Reading a nanobody interface on AlgF

A lysine on a strand of the Pseudomonas alginate biosynthesis protein AlgF meets the starting nanobody through a salt bridge, a hydrogen bond and nonpolar packing. Around it lie further strands and a short glycine loop. All structures and outcomes here come from a structure prediction model, not from measurement, and real binding may differ.

Target: MRREHEGVVSEASSGNTAELSPAGGMLMVYLRDHAGASITSNGALGEVTLLSGGAKQVLPLAPSGDNALLEEGSYQAAAGSKAVLKLTFPGKSAELFHFVLP

Starting nanobody: QVQLQESGGGSVQAGGSLRLSCVASGSKVSILVVDWYRQAPGKQRELVAGITDDDRTNYGDFVKGRFTISRDNAKNTVYLQMDSLKPEDTAVYYCAALVEFADGSFGNYWGHGTQVTVSS

Computed backbone of the complex, before any changes:
Amino acid sequence: MRREHEGVVSEASSGNTAELSPAGGMLMVYLRDHAGASITSNGALGEVTLLSGGAKQVLPLAPSGDNALLEEGSYQAAAGSKAVLKLTFPGKSAELFHFVLP
Amino acid sequence: QVQLQESGGGSVQAGGSLRLSCVASGSKVSILVVDWYRQAPGKQRELVAGITDDDRTNYGDFVKGRFTISRDNAKNTVYLQMDSLKPEDTAVYYCAALVEFADGSFGNYWGHGTQVTVSS
């Protein structure tokens, strides 16, 4: 398995994967297809919903070059919090990726 | 729009077992996450177990392999199997869910709780 950013990896039903990586108080998302090739983030809309302590936080993400999306700003997530990434490309149905945060 | 109802609580002696259920009803939704919390009098609520709709699970440290969370999508139900119960497990147990509506929006809901009492 190829670890690129020390994050938690999830696979959608399409076979696409997303790696969710906290970095310096921000959330980064990196996209790859089933074969491990990078998927461009250009034009994508991303949103992470965190469920932590029974409370919902909604974190918008924007393309941040190549295969990455970034959420700037503070968020709070205890270990074991659940995250759901909703990823939408133009003209395509949204995809969901699920994570349990360490 | 969405109601969660816990059931399966009750009184049991230490070492015994209970199976809690959390049933979702109301608007047609996709259940994305279900967490179980518990709260004893005068204590903070604490996470017991959680499950995602792709079967990723986690447990509070105090569970130590005694509880198992599972789901049955056909019945819109999530179960918490609680084995080797201890008096310290006495609490009200709540389910909480993150759901997706047909329009793509998410909602967060709580059940009303079910009492679990474990006597020594």
């Amino acid at each position: 398995m190829r670890r690129e950013h020390e994050g938690v990896v999830s696979e959608a039903s399409s076979g696409n994967t997303a790696e969710l990586s906290p970095a310096g108080g921000m959330l980064m998302v990196y996209l790859r297809d089933h074969a491990g090739a990078s998927i461009t983030s250009n034009g994508a809309l991303g949103e992470v919903t965190l469920l932590s302590g029974g409370a919902k936080q909604v974190l918008p993400l924007a393309p941040s070059g190549d295969n990455a999306l970034l959420e700037e700003g503070s968020y709070q997530a205890a270990a074991g919090s659940k995250a759901v990434l909703k990823l939408t490309f133009p003209g395509k149905s949204a995809e969901l990726f699920h994570f349990v945060l360490p | 729009q969405v109601q969660l109802q816990e059931s399966g609580g009750g009184s049991v002696q230490a070492g015994g077992s209970l199976r809690l259920s959390c049933v979702a009803s109301g608007s047609k939704v996709s259940i994305l996450v279900v967490d179980w919390y518990r709260q004893a009098p005068g204590k903070q609520r604490e996470l017991v177990a959680g499950i995602t709709d792709d079967d990723r699970t986690n447990y509070g440290d105090f569970v130590k392999g005694r509880f198992t969370i599972s789901r049955d999508n056909a019945k819109n139900t999530v179960y918490l199997q609680m084995d080797s119960l201890k008096p310290e497990d006495t609490a009200v147990y709540y389910c909480a869910a993150l759901v997706e509506f047909a329009d793509g929006s998410f909602g967060n809901y709580w059940g009303h709780g079910t009492q679990v009492t474990v006597s020594s």

Numbering runs sequentially along each chain, not by an antibody scheme. Target residues are marked as AlgF's, and all others belong to the nanobody. Each mutant is made from the current lead, initially the starting nanobody, and compared with it.

Q: What does Asp35→Ala + Phe106→Tyr do?

A: Predicted binding is much weaker. Asp35 in CDR1 forms the salt bridge with AlgF Lys82, while Phe106 in CDR3 rests on AlgF Thr49 and Val84. The mutant cannot be placed reliably, and either the lost charge or the added hydroxyl could be responsible.

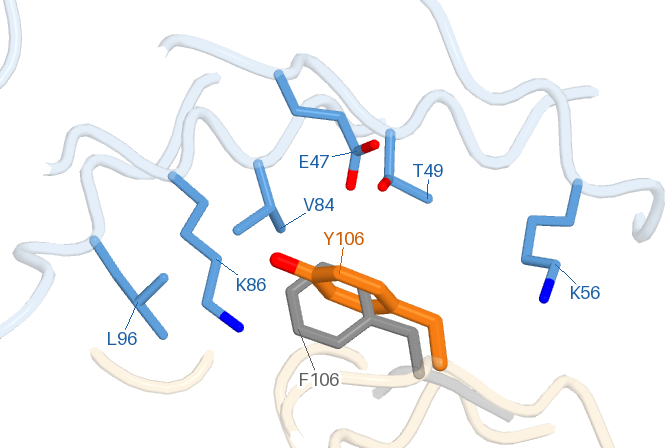
Phe106→Tyr is overlaid on the earlier pose near AlgF Thr49 and Val84, with the old side chain gray, the new one orange and target residues blue. Throughout, dashed lines are the polar contacts of just the one model drawn; some don't hold up in repeat predictions, and the text doesn't count them.

Q: How does Asp53→Leu fare?

A: It ranks far lower. Asp53 in CDR2 lies against AlgF His98 and hydrogen-bonds to it. Leucine's side chain cannot make that bond, which may be why no dependable pose emerges.

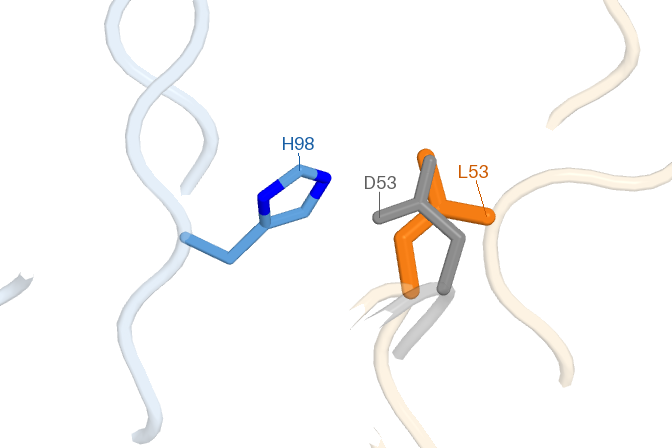
Asp53→Leu is overlaid on the earlier pose beside AlgF His98.

Q: What follows from Gly104→Ser + Asn108→Arg?

A: The pair is predicted to be very damaging. In CDR3, the Gly104 backbone hydrogen-bonds to AlgF Lys86, and Asn108 to the backbone of AlgF Gly54. Larger side chains might disturb either bond, but the mutant's placement is too uncertain to tell.

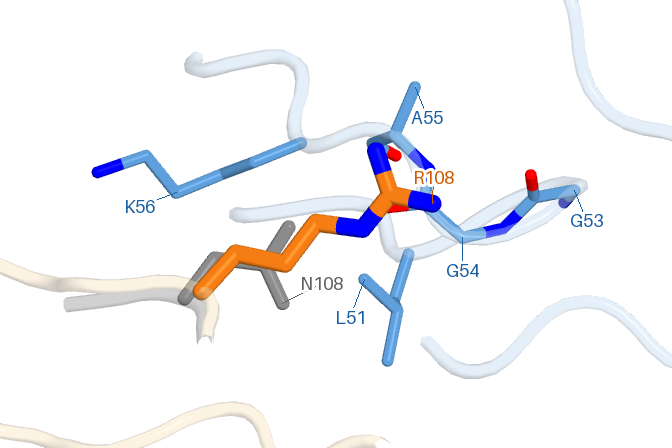
Asn108→Arg is overlaid on the earlier pose near AlgF Gly54 and Lys56.

Q: What about Val33→Ile + Asp35→Ala?

A: Predicted binding is greatly reduced. Both original CDR1 residues contact AlgF Lys82, and the mutant finds no convincing pose. The recurrence of Asp35→Ala casts suspicion on the lost salt bridge, although that mutation is not isolated.

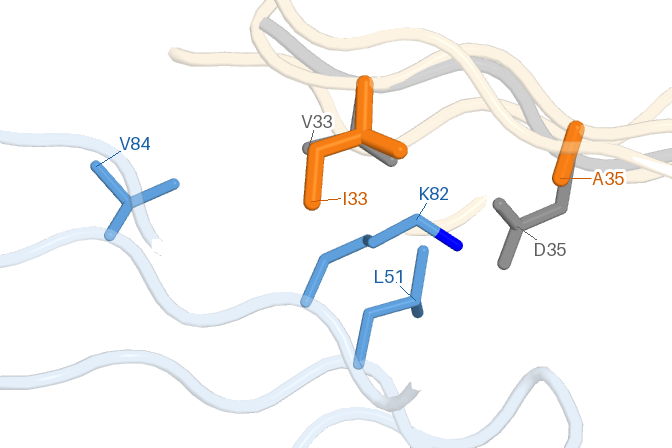
Val33→Ile + Asp35→Ala is overlaid on the earlier pose near AlgF Leu51, Lys82 and Val84.

Q: Where does Asp35→Phe + Ile51→Trp rank?

A: It ranks lower. The nanobody sits differently, with Phe35 against AlgF Gly24 and Met26 and the salt bridge gone. Ile51 in CDR2 only grazes AlgF Lys82, and its replacement finds no consistent partner.

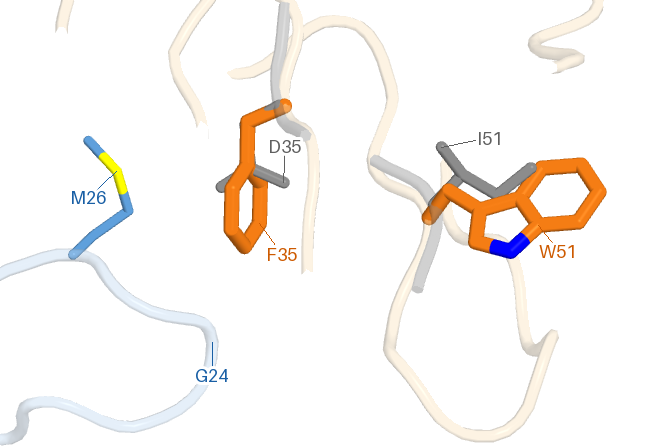
Asp35→Phe + Ile51→Trp is shown with AlgF Gly24 and Met26, the old binder overlaid on the new pose.

Q: What does Thr52→Leu + Gly107→Asp do?

A: Predicted binding is stronger, and this becomes the current lead. Where Thr52 in CDR2 touches AlgF His98, the larger, nonpolar leucine also reaches AlgF Lys82 and Val100. In CDR3, Asp107 gives a previously idle position a salt bridge with AlgF Lys56. Framework residues Tyr37 and Trp110 also gain hydrogen bonds to the backbone of AlgF's glycine loop. Both mutations plausibly help, but their shares cannot be separated.

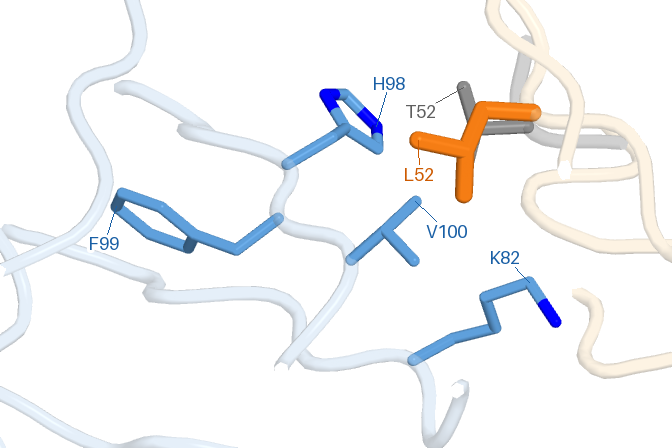
Thr52→Leu is shown with AlgF Lys82, His98, Phe99 and Val100.

Q: How does Asn108→Thr fare?

A: Predicted binding is reduced. Threonine leans on AlgF Lys56 instead of hydrogen-bonding to the backbone of AlgF Gly54, and Leu52 loses touch with AlgF Val100. Either loss could matter.

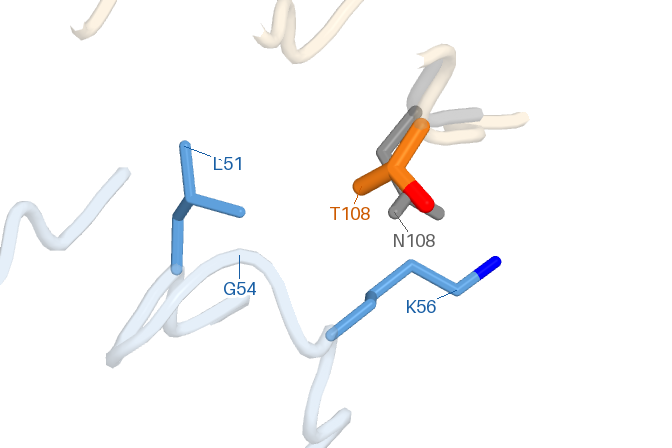
Asn108→Thr is shown with AlgF Leu51, Gly54 and Lys56.

Q: What is the effect of Arg56→Gln?

A: It is predicted to be advantageous and joins the current lead. Both residues at this CDR2 position hydrogen-bond to the backbone of AlgF His98. Nearby, Asp54 gains packing against that histidine, while Leu52 loses AlgF Val100. Shedding a positive charge may suit a lysine-rich site, though the contacts give no clear explanation.

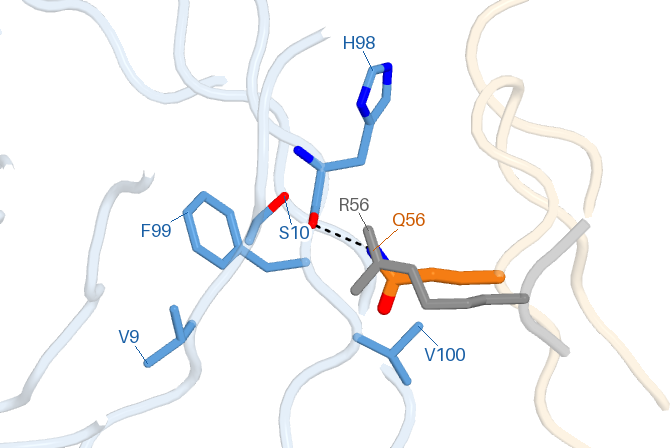
Arg56→Gln is shown with AlgF Ser10, His98 and Val100.

Q: What about Asp54→Leu?

A: This mutant ranks far lower. Asp54 in CDR2 sits against AlgF His98, whereas leucine merely brushes AlgF Glu11. A hydrophobic side chain left with so little to cover it may be costly.

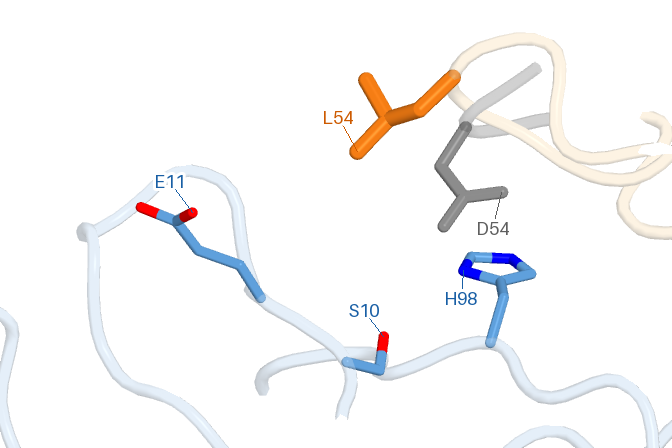
Asp54→Leu is shown with AlgF Ser10, Glu11 and His98.

Q: What does Asn108→Thr do with Gln56 in place?

A: Predicted binding is about unchanged, and the current lead stays. Threonine again trades the bond to AlgF Gly54 for packing on AlgF Lys56. This time Leu52 has no contact with AlgF Val100 to lose, which might account for the milder result.

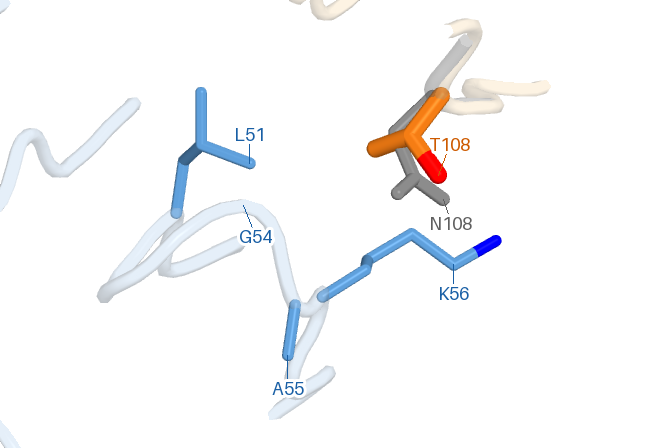
Asn108→Thr is shown with AlgF Gly54, Ala55 and Lys56.

Q: How does Asp53→Pro + Asn58→Asp fare?

A: Predicted binding is much weaker. Proline still touches AlgF His98 but cannot donate a hydrogen bond and makes none. Also in CDR2, Asn58 hydrogen-bonds to AlgF Lys82 and the AlgF Gly80 backbone and touches AlgF Val100, all of which aspartate exchanges for a salt bridge to that lysine. Glu100 also loses its salt bridge with AlgF Lys86. The new charge pair and some extra packing apparently cannot compensate.

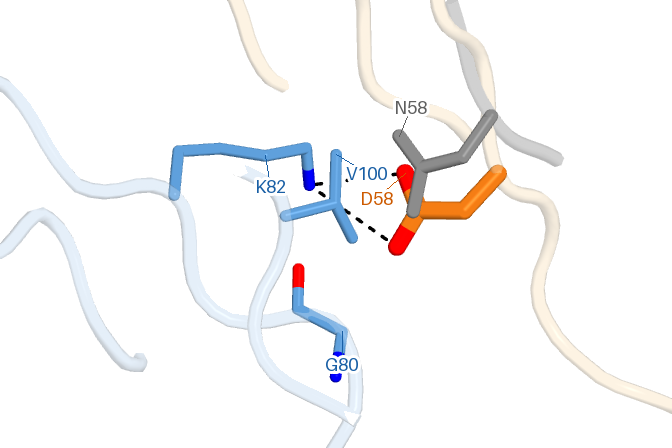
Asn58→Asp is shown with AlgF Gly80, Lys82 and Val100.

Q: What follows from Asp54→Glu + Asn58→His?

A: The pair is predicted to be severely damaging, and no trustworthy pose results. Both side chains grow, which could upset the fit of position 54 against AlgF His98 or of position 58 beside AlgF Gly80 and Lys82.

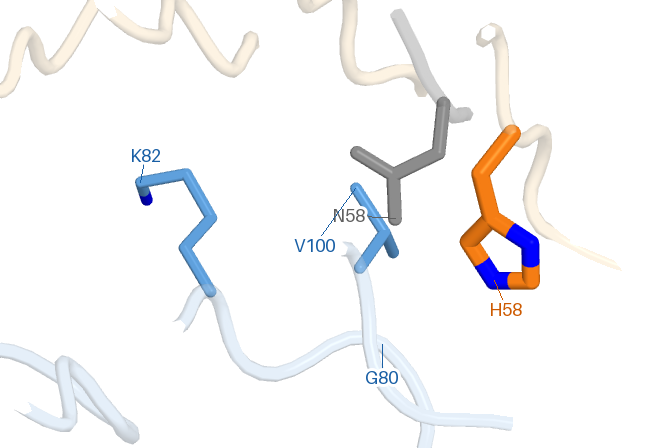
Asn58→His is overlaid on the earlier pose near AlgF Gly80, Lys82 and Val100.

Q: What about Asp54→Gly + Asn108→Val?

A: It is predicted to be tolerated, ranking about level, and is not carried forward. Valine gives up the bond to AlgF Gly54 and nestles against AlgF Leu51 and Lys56. The new glycine loses contact with AlgF His98, and Asp53 and Gln56 lose their hydrogen bonds to it. Gains elsewhere, including a bond from Arg45 to the AlgF Gly53 backbone, may offset this. Lost packing alone therefore seems unlikely to explain the Asp54→Leu result.

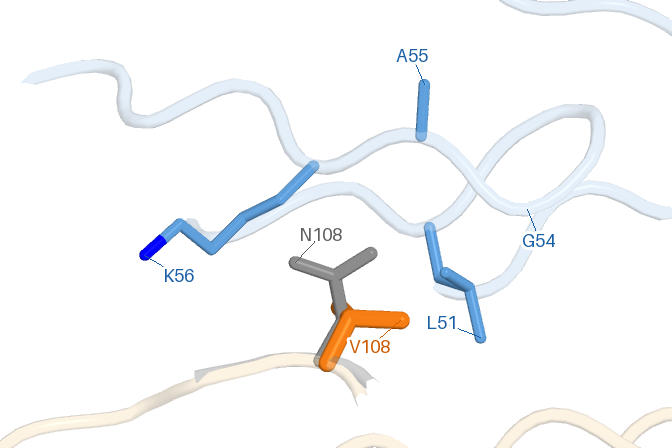
Asn108→Val is shown with AlgF Leu51, Gly54 and Lys56.

Q: What is the effect of Asp53→Glu + Phe101→Leu?

A: Predicted binding is improved, and both mutations enter the current lead. Glutamate keeps the carboxylate, the hydrogen bond and the packing at AlgF His98. Position 101 in CDR3 has no lasting target contact before or after. Leu52 gains AlgF Phe99, while Glu100 loses its salt bridge with AlgF Lys86. The longer acid may let CDR2 settle better, but an indirect effect of Leu101 is also possible.

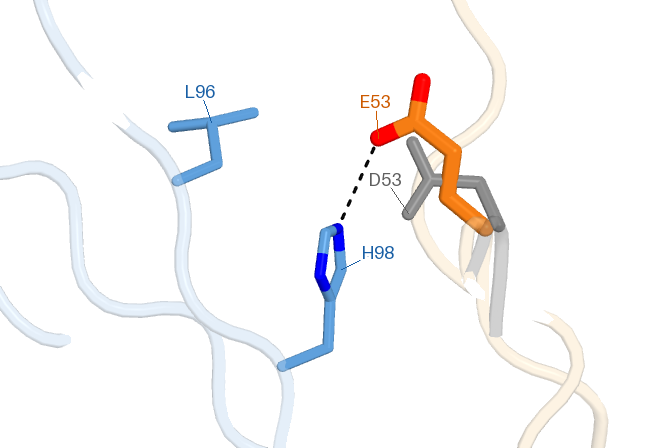
Asp53→Glu is shown with AlgF Leu96 and His98.

Q: Where does Leu98→Phe + Asp107→Glu rank?

A: It ranks far lower. In CDR3, Phe98 keeps leucine's contact with AlgF Thr49 but swaps AlgF Lys56 for AlgF Leu51 and Val84. Phe106 loses AlgF Thr49 and Val84, suggesting that the rings compete for space. Glu107 retains the charge but not the salt bridge with AlgF Lys56.

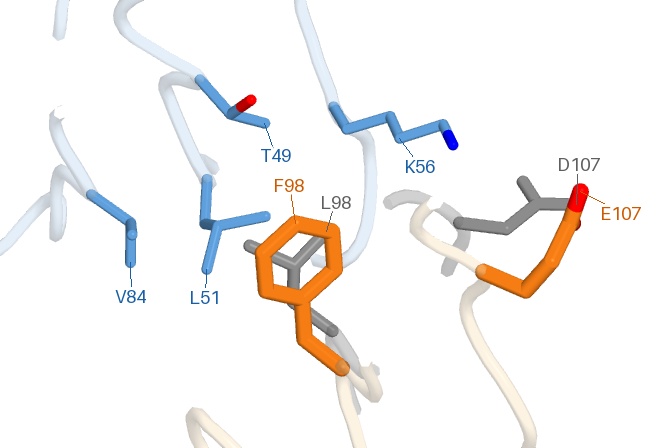
Leu98→Phe + Asp107→Glu is shown with AlgF Thr49, Leu51, Lys56 and Val84.

Q: What does Asp107→Trp + Asn108→Glu do?

A: Predicted binding is sharply reduced. The original residues both engage AlgF Lys56, and the mutant has no reliable pose. An acid next door apparently cannot stand in for Asp107, although tryptophan's bulk may also interfere.

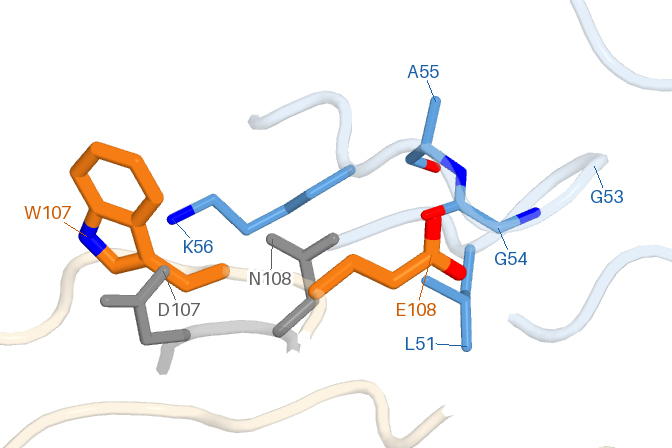
Asp107→Trp + Asn108→Glu is overlaid on the earlier pose near AlgF Gly54 and Lys56.

Q: How does Gly50→Glu + Leu52→Pro fare?

A: Predicted binding is far weaker. Glu50 in CDR2 turns a glancing contact with AlgF Lys82 into a salt bridge, but Pro52 keeps only AlgF His98, losing AlgF Lys82 and Phe99. The nanobody shifts, and Tyr37 loses contacts with AlgF's glycine loop. Crowding at the lysine or proline's rigid backbone could drive the shift.

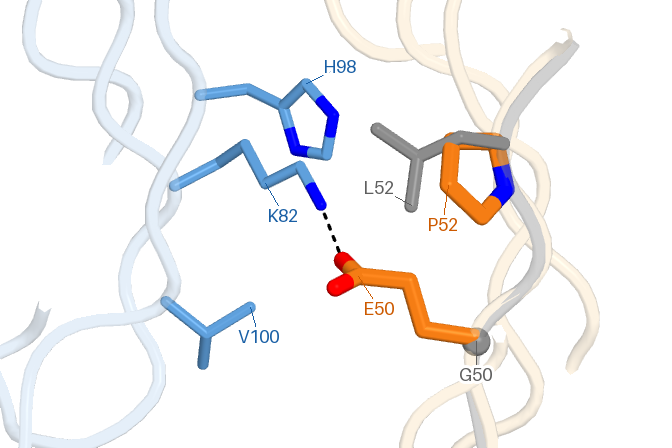
Gly50→Glu + Leu52→Pro is shown with AlgF Lys82, His98 and Val100, the old binder overlaid on the new pose.

Q: What follows from Gly104→Leu + Asp107→Phe?

A: It is predicted to be highly damaging, and the pose is unresolved. Phenylalanine cannot form the salt bridge with AlgF Lys56, and leucine may distort the backbone through which Gly104 bonds to AlgF Lys86.

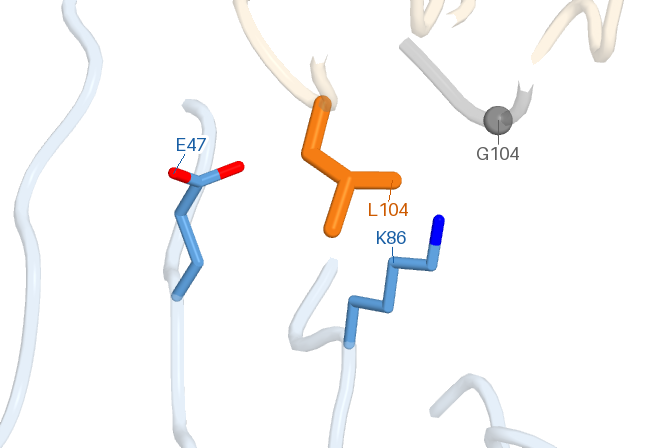
Gly104→Leu is overlaid on the earlier pose near AlgF Glu47 and Lys86.

The best design overall carries Thr52→Leu + Asp53→Glu + Arg56→Gln + Phe101→Leu + Gly107→Asp. It ranks far higher than the start, and its interface is predicted with confidence.

Final nanobody: QVQLQESGGGSVQAGGSLRLSCVASGSKVSILVVDWYRQAPGKQRELVAGILEDDQTNYGDFVKGRFTISRDNAKNTVYLQMDSLKPEDTAVYYCAALVELADGSFDNYWGHGTQVTVSS

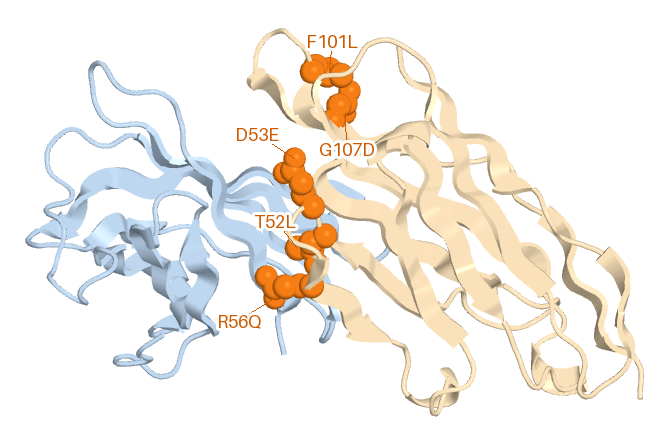
The final complex shows AlgF in pale blue and the nanobody in pale orange, with side chains that differ from the start as orange spheres.

The predictions favor a binder that meets AlgF's lysines with well-placed short acids: Asp35 for AlgF Lys82 and Asp107 for AlgF Lys56. Around AlgF His98, they favor nonpolar leucine at 52, a hydrogen-bonding acid at 53 and neutral glutamine at 56, with Asn58 bonding to AlgF Gly80 and Lys82. Leu98 and Phe106 cover the patch around AlgF Thr49, Gly104 offers its backbone to AlgF Lys86, and the aromatic Tyr37 and Trp110 hold AlgF's glycine loop. Position 108 can accept threonine or valine in some backgrounds.

The predictions argue directly against leucine at 53 or 54. Less certainly, because the evidence comes from paired mutations, they discourage replacing Asp35, Asn58, Gly104 or Asp107, putting proline at 52 or 53, and enlarging Leu98. Neither mutant that adds another acid at AlgF Lys82 improves predicted binding, so a new salt bridge should be weighed against the contacts lost alongside it.